# Shaping a nanobody against Hcp

Target, the type VI secretion system protein Hcp from Paracoccaceae: MAGTDIFLKVGSGINGESTDDQFKEHLNIDSYSWGVTQQGTFSAGSGAGAGAGRSVVQDMHFTKLICKASPDLMIACATGKHIPDATLFVRKATGDKAMVYFQFVMKDVLVSSYQTGSGGGQGALINEQFSFNFRELTLTYWQQTAQGGQGAKTEKKYDLATNKGS

Starting nanobody: QVQLVESGGGLVQAGGSLRLSCAASGFTFSTANFHWYRQAPGKEREWVAAIGGIRGRIHYADSVKGRFTISRDNAKNTVYLQMNSLKPEDTAVYYCNVQFFDPSPKWQNYWGQGTQVTVSS

Modelled complex:
Amino acid sequence: MAGTDIFLKVGSGINGESTDDQFKEHLNIDSYSWGVTQQGTFSAGSGAGAGAGRSVVQDMHFTKLICKASPDLMIACATGKHIPDATLFVRKATGDKAMVYFQFVMKDVLVSSYQTGSGGGQGALINEQFSFNFRELTLTYWQQTAQGGQGAKTEKKYDLATNKGS
Amino acid sequence: QVQLVESGGGLVQAGGSLRLSCAASGFTFSTANFHWYRQAPGKEREWVAAIGGIRGRIHYADSVKGRFTISRDNAKNTVYLQMNSLKPEDTAVYYCNVQFFDPSPKWQNYWGQGTQVTVSS
Repeated sequence: MAGTDIFLKVGSGINGESTDDQFKEHLNIDSYSWGVTQQGTFSAGSGAGAGAGRSVVQDMHFTKLICKASPDLMIACATGKHIPDATLFVRKATGDKAMVYFQFVMKDVLVSSYQTGSGGGQGALINEQFSFNFRELTLTYWQQTAQGGQGAKTEKKYDLATNKGS
Repeated sequence: QVQLVESGGGLVQAGGSLRLSCAASGFTFSTANFHWYRQAPGKEREWVAAIGGIRGRIHYADSVKGRFTISRDNAKNTVYLQMNSLKPEDTAVYYCNVQFFDPSPKWQNYWGQGTQVTVSS
């Protein structure tokens, strides 16, 4: 079955239970969301400053099933632990192999929320949500080659402390 | 207001198939995590299958793996459970369950009314 795999590597030795050959001990992620918005400030009287308003950068939000990393994430959230980095990998099937085509690298990470829930009952899964606040984000995209591998790369970095992109 | 309405239950002979549907409303469907549960008379409610939101992973209980298929249609706000090779032990009320985390990030957990599945030998 073709599908998209999402794995998260978390610094400070916070290890998950992935058995994937590429992503052993990474966290198995069910979903993520992130975004940035910019308020337009254009007015007819100024003629300048359109898009000069302050951007709003969301924390990175994740859902997953509970695993051995869950107590570590809970404690990191509760104590405000500094995590030097984390990397989110998004992988898709490309014929008979798999290719990471989208990646987020976060620097100076804080676990900004953690919660868990379940429907209860026999065999019930336990879901959790957590989020990362971070100082710097690098977003990387790879084009797919005709052979199903990583091709050309486009990569941009944003530093939230300095509001500087590169 | 969150609503989950199950349908597609009924009586079927062993070895047969049924497709359950769960029509959902009152929340953002595409990012929500859906589960099927079942409860046989006198037994504890048992988890059956799960499908995550966007790019979500699919999970099955060992007892149904290979026989049941969970899927979702975001355009119709509907989750399905295709049940093949049914056995008398699959007889139960099947419940649709949705779990999601709102922006405050508060966990939410809602259940449908259930649909009866009866598998005769």

The site on Hcp comprises strand residues 4–6, 30–31, 63, 65, 113, 115–117 and 127–129, along with loop residues 28–29 and 118–125. Both chains are numbered sequentially, without an antibody numbering scheme.

All structures and binding effects described here are computed predictions, not measurements. Each mutant is compared with the parent, the best design so far, and every substitution is in the nanobody.

## 1. G52L

Q: What does G52L, in CDR2, do to the starting design?

A: It is predicted to boost binding greatly, and the mutant becomes the parent. The starting nanobody cannot be placed reliably on Hcp, whereas L52 rests against target D30 and L65. Leucine probably supplies a nonpolar anchor that glycine cannot.

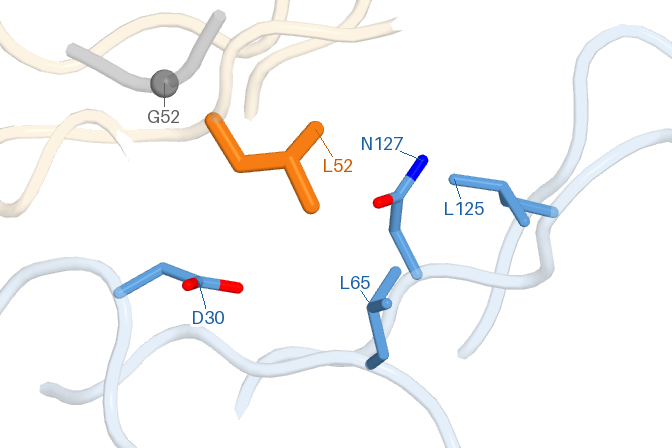
G52L with target D30, L65, L125 and N127, showing the old residue in gray, the new in orange and the target's in blue. Here and below, any dashes link polar atoms that lie close in one sampled model; only those that persist from model to model count as bonds in the text.

## 2. Q99G/W107F

Q: How does Q99G/W107F, which shrinks two CDR3 residues, fare?

A: It ranks lower than the parent and is dropped. F107 keeps tryptophan's contacts with target G117 and S118, but G99 gives up glutamine's hydrogen bond to target N127. That loss is a plausible cause, though neither substitution is tested alone.

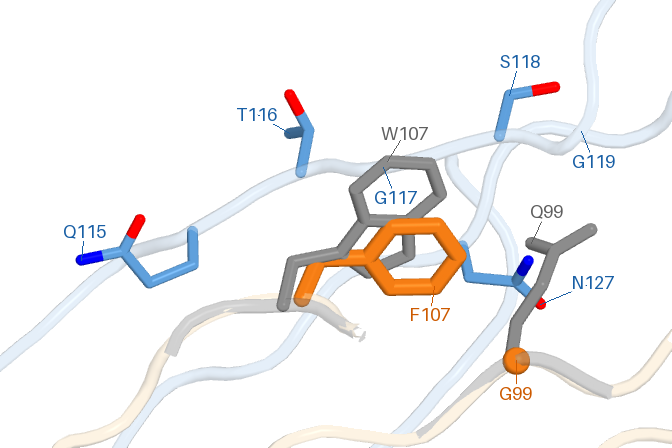
Q99G/W107F with target G117, S118 and N127.

## 3. R57P

Q: What follows when R57P puts proline into CDR2?

A: The mutant comes out far behind in the prediction. R57 lies against target N28 in the parent, and with proline no dependable binding mode emerges. Proline removes the long side chain and restricts the backbone, either of which could unsettle CDR2.

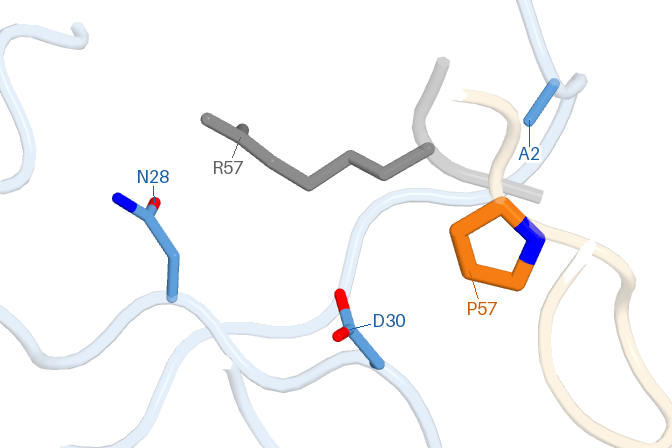
R57P with target A2, N28 and D30.

## 4. G56R

Q: How does G56R, which adds a positive charge to CDR2, compare?

A: Predicted affinity is much lower. Neither residue at this position engages Hcp consistently, but nanobody T31 and I54 lose their backbone hydrogen bonds to target S31, and nanobody R55 loses its bond to the backbone of target I6. A new contact between nanobody W107 and target N127 does not compensate. The loop may need glycine's flexibility here.

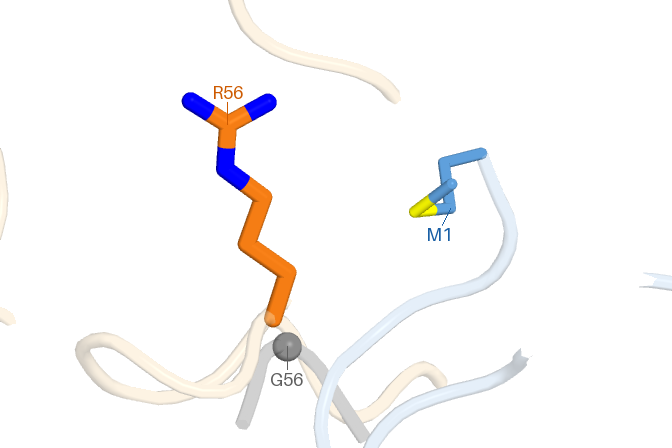
G56R with target M1.

## 5. N33H/I54G

Q: What is the effect of N33H/I54G, spanning CDR1 and CDR2?

A: This mutant outperforms the parent in silico, and both substitutions are carried forward. H33 leans on target N127, where asparagine makes a hydrogen bond. G54 only grazes target D30 and S31, giving up the backbone hydrogen bonds that I54 makes to them.

Nearby, nanobody R55 moves its hydrogen bond from the backbone of target I6 to that of T4. Histidine's broader surface or a more pliable CDR2 could explain the gain.

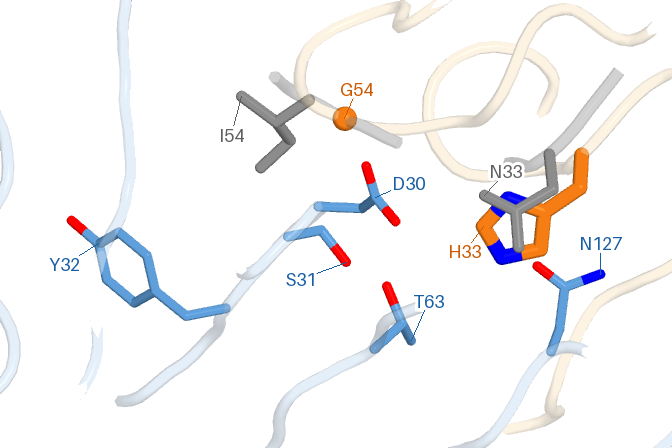
N33H/I54G with target D30, S31 and N127.

## 6. P105E

Q: Where does P105E, an acidic substitution in CDR3, rank?

A: It is about level with the parent, which keeps P105. Proline's backbone hydrogen-bonds to target Q115, while glutamate bonds to target H61 and Q115. Both touch target Q129. The added polar bond may only repay the cost of taking glutamate out of water.

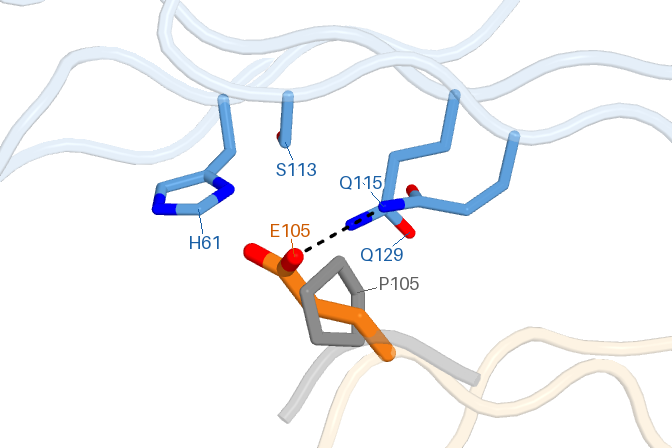
P105E with target H61, Q115 and Q129.

## 7. L52I/P105S

Q: What happens with L52I/P105S, in CDR2 and CDR3?

A: The pair is predicted to diminish binding sharply. In the parent, L52 meets target D30 and L65, and P105 meets target Q115 and Q129, but the mutant has no trustworthy placement. Isoleucine's branching near the backbone may fit poorly, or serine may loosen CDR3.

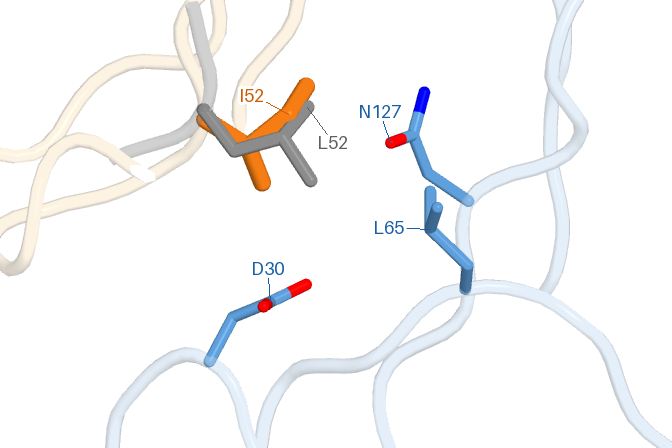
L52I with target D30, L65 and N127.

## 8. R55L/I58T

Q: How does the CDR2 pair R55L/I58T perform?

A: It comes out ahead in the prediction and becomes the parent. L55 forfeits arginine's salt bridge to target D5 and its hydrogen bonds to target T4 and I29. It nestles against target T4, D5, I6 and D30, keeping the backbone hydrogen bond with D30.

Nanobody R57 switches its salt bridge from target D30 to D5, so leucine may provide the fit while R57 pairs the charge. Position 58 makes no lasting contact before or after, though an indirect contribution remains possible.

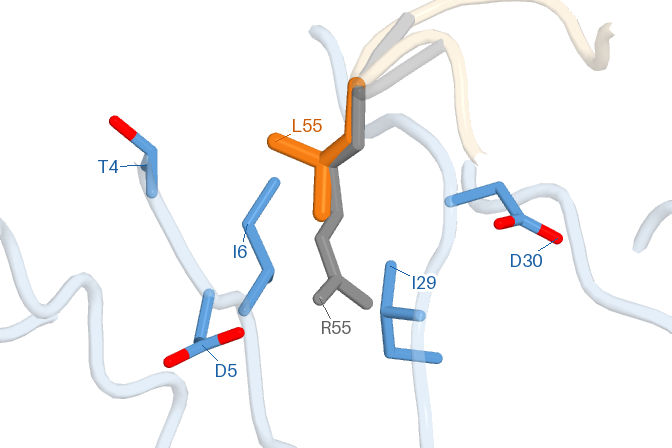
R55L with target T4, D5, I6 and D30.

## 9. H33L/A50E

Q: What does H33L/A50E, in CDR1 and CDR2, do?

A: It ranks far lower, and the complex can no longer be modelled with confidence. The parent's H33 contacts target N127, and its A50 just brushes target L125. Leucine may suit the polar N127 poorly, or glutamate may force a charge against the nonpolar L125.

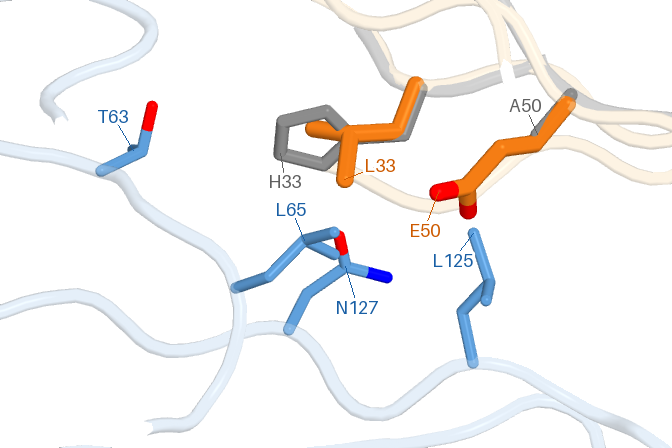
H33L/A50E laid onto the parent's pose, with target T63, L65, L125 and N127.

## 10. G54N/F101Y

Q: How does G54N/F101Y, which adds polar groups to CDR2 and CDR3, fare?

A: It underperforms badly in silico, with no reliable binding mode. The parent's F101 sits against target Q115, T116, N127, E128 and Q129, where an extra hydroxyl might not fit. Asparagine could also disturb CDR2, where G54 skims target D30 and S31.

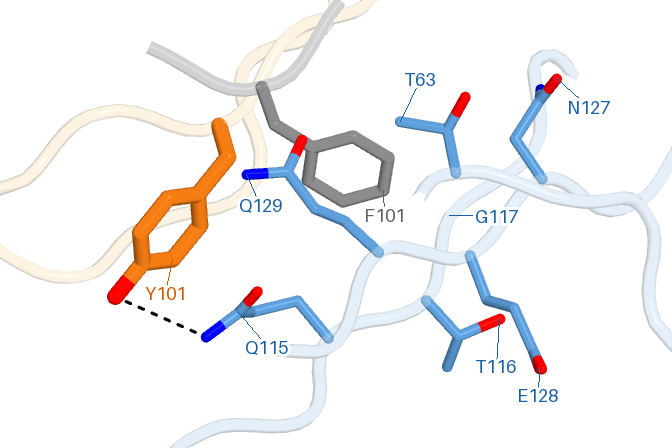
F101Y with target Q115, T116, N127, E128 and Q129.

## 11. L55Y/F101D

Q: What comes of L55Y/F101D, in the same two loops?

A: Predicted affinity is far lower, and the nanobody's placement becomes uncertain. Aspartate removes the F101 ring and would put a negative charge near target E128. Tyrosine may be too bulky for leucine's place along target T4, D5 and I6. Either could be responsible.

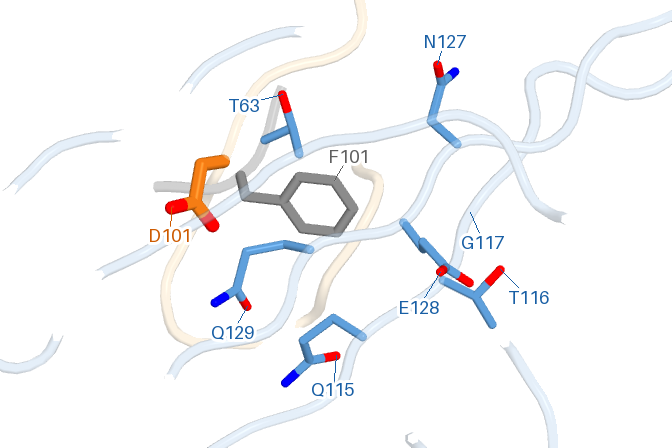
F101D laid onto the parent's pose, with target Q115, N127, E128 and Q129.

## 12. F101W/W107F

Q: How does F101W/W107F, an exchange of CDR3 aromatics, compare?

A: Predicted binding is essentially unchanged, so the parent stays. W101 covers the same target residues as phenylalanine. F107 retains target G117 and S118 but loses N127, while nanobody S104 gains a hydrogen bond to target Q129. Other aromatic rings seem acceptable here, at least in this combination.

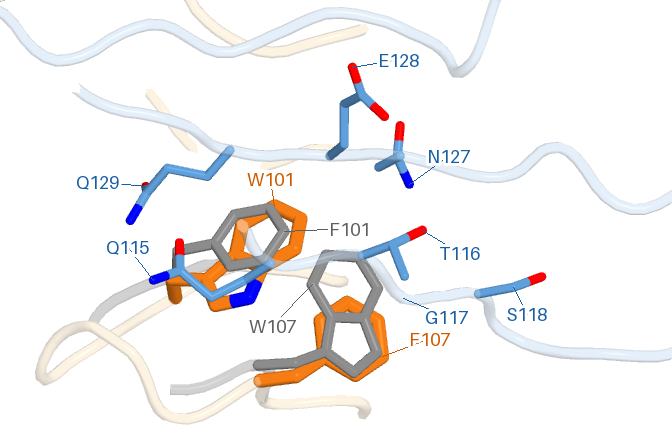
F101W/W107F with target Q115, G117, S118, N127 and Q129.

## 13. L55M

Q: What does L55M, a swap of one nonpolar CDR2 residue for another, do?

A: It is predicted to diminish binding greatly. Methionine keeps leucine's contacts with target T4, I6 and D30 but loses D5, and the salt bridge from nanobody R57 moves from target D5 back to D30. Side-chain shape therefore appears to matter beyond hydrophobicity.

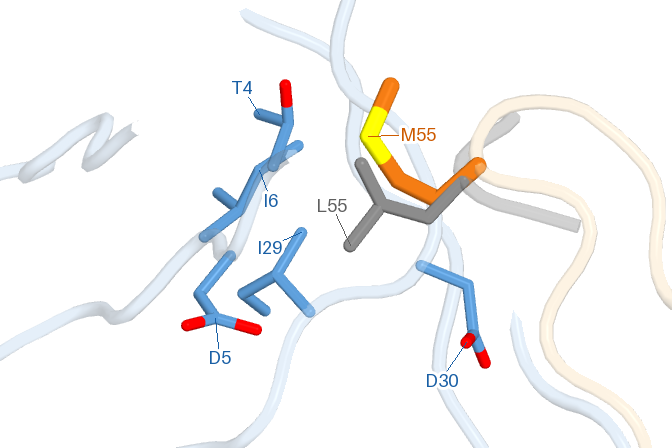
L55M with target T4, D5, I6 and D30.

## 14. G54Y/L55Y

Q: Where does G54Y/L55Y, with adjacent tyrosines in CDR2, rank?

A: It ranks far below the parent. Y54 makes only glancing contact with target S31. Y55 keeps target T4 and I6 but trades D5 and D30 for S31 and Y32, losing the backbone hydrogen bond to D30. Nanobody F101 also loses target N127, suggesting that the added bulk shifts the wider interface.

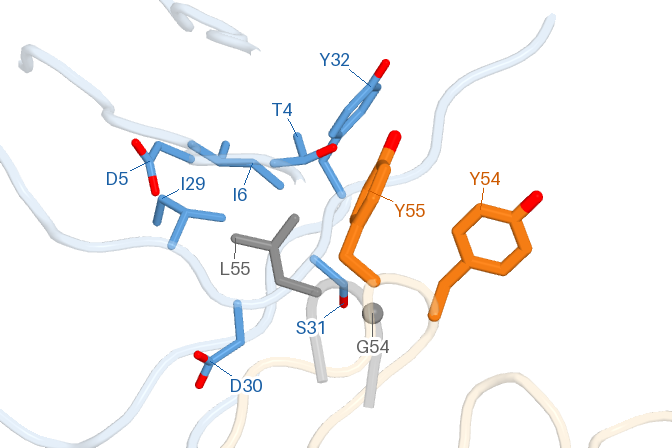
G54Y/L55Y with target T4, D5, I6, D30, S31 and Y32.

## 15. Q99T/W107E

Q: What is the result of Q99T/W107E in CDR3?

A: The prediction puts it far behind. T99 preserves the hydrogen bond to target N127, but E107 holds none of tryptophan's contacts with target G117, S118 and N127. Losing the ring, which can lie flat against a glycine-rich stretch, is the likelier cause, although the two substitutions are not separated.

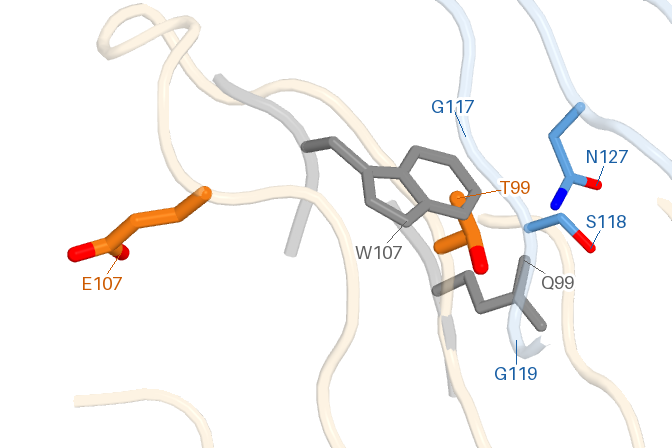
Q99T/W107E with target G117, S118, G119 and N127.

## 16. H33N

Q: What happens when H33N restores the starting residue in CDR1?

A: The mutant underperforms in silico, so H33 stays. Asparagine hydrogen-bonds to target N127 in place of histidine's packing, and nanobody R57 moves its salt bridge from target D5 to D30. This lone substitution supports a contribution from histidine in mutant 5, perhaps because its ring seats the loops better.

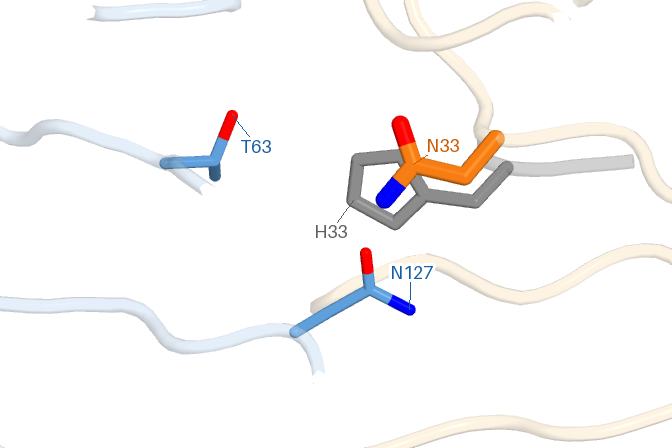
H33N with target T63 and N127.

## The resulting design

The best design is mutant 8, which carries N33H/G52L/I54G/R55L/I58T. It ranks far higher than the start and has a confidently predicted interface.

Final nanobody: QVQLVESGGGLVQAGGSLRLSCAASGFTFSTAHFHWYRQAPGKEREWVAAILGGLGRTHYADSVKGRFTISRDNAKNTVYLQMNSLKPEDTAVYYCNVQFFDPSPKWQNYWGQGTQVTVSS

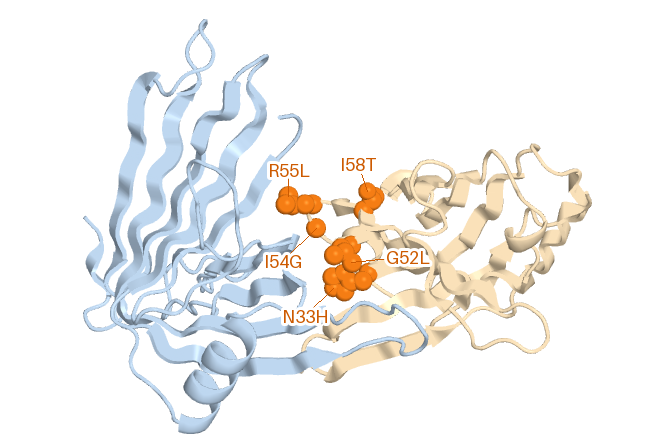
The final complex, with Hcp in pale blue, the nanobody in pale orange and the side chains that differ from the start as orange spheres.

## What Hcp wants from a binder

In CDR2, the predictions favor leucine at 52, against target D30 and L65, and at 55, along target T4 to I6 with a backbone hydrogen bond to D30. They also favor a flexible G56 and arginine at 57, which pairs with target D5 in the best design.

Around target N127, they favor histidine at 33, a hydrogen-bonding glutamine at 99 and aromatic rings at 101 and 107. Nanobody framework residues Y37, R45, W47 and W111 hold the target loop from G119 to L125, though no mutant tests them.

The predictions argue against arginine at 56, proline at 57, methionine at 55 and asparagine at 33. Tyrosine at 55 and acidic residues at 50, 101 or 107 also look unfavorable, but only on evidence from paired substitutions. Overall, they favor closely fitting side chains over additional hydrogen bonds.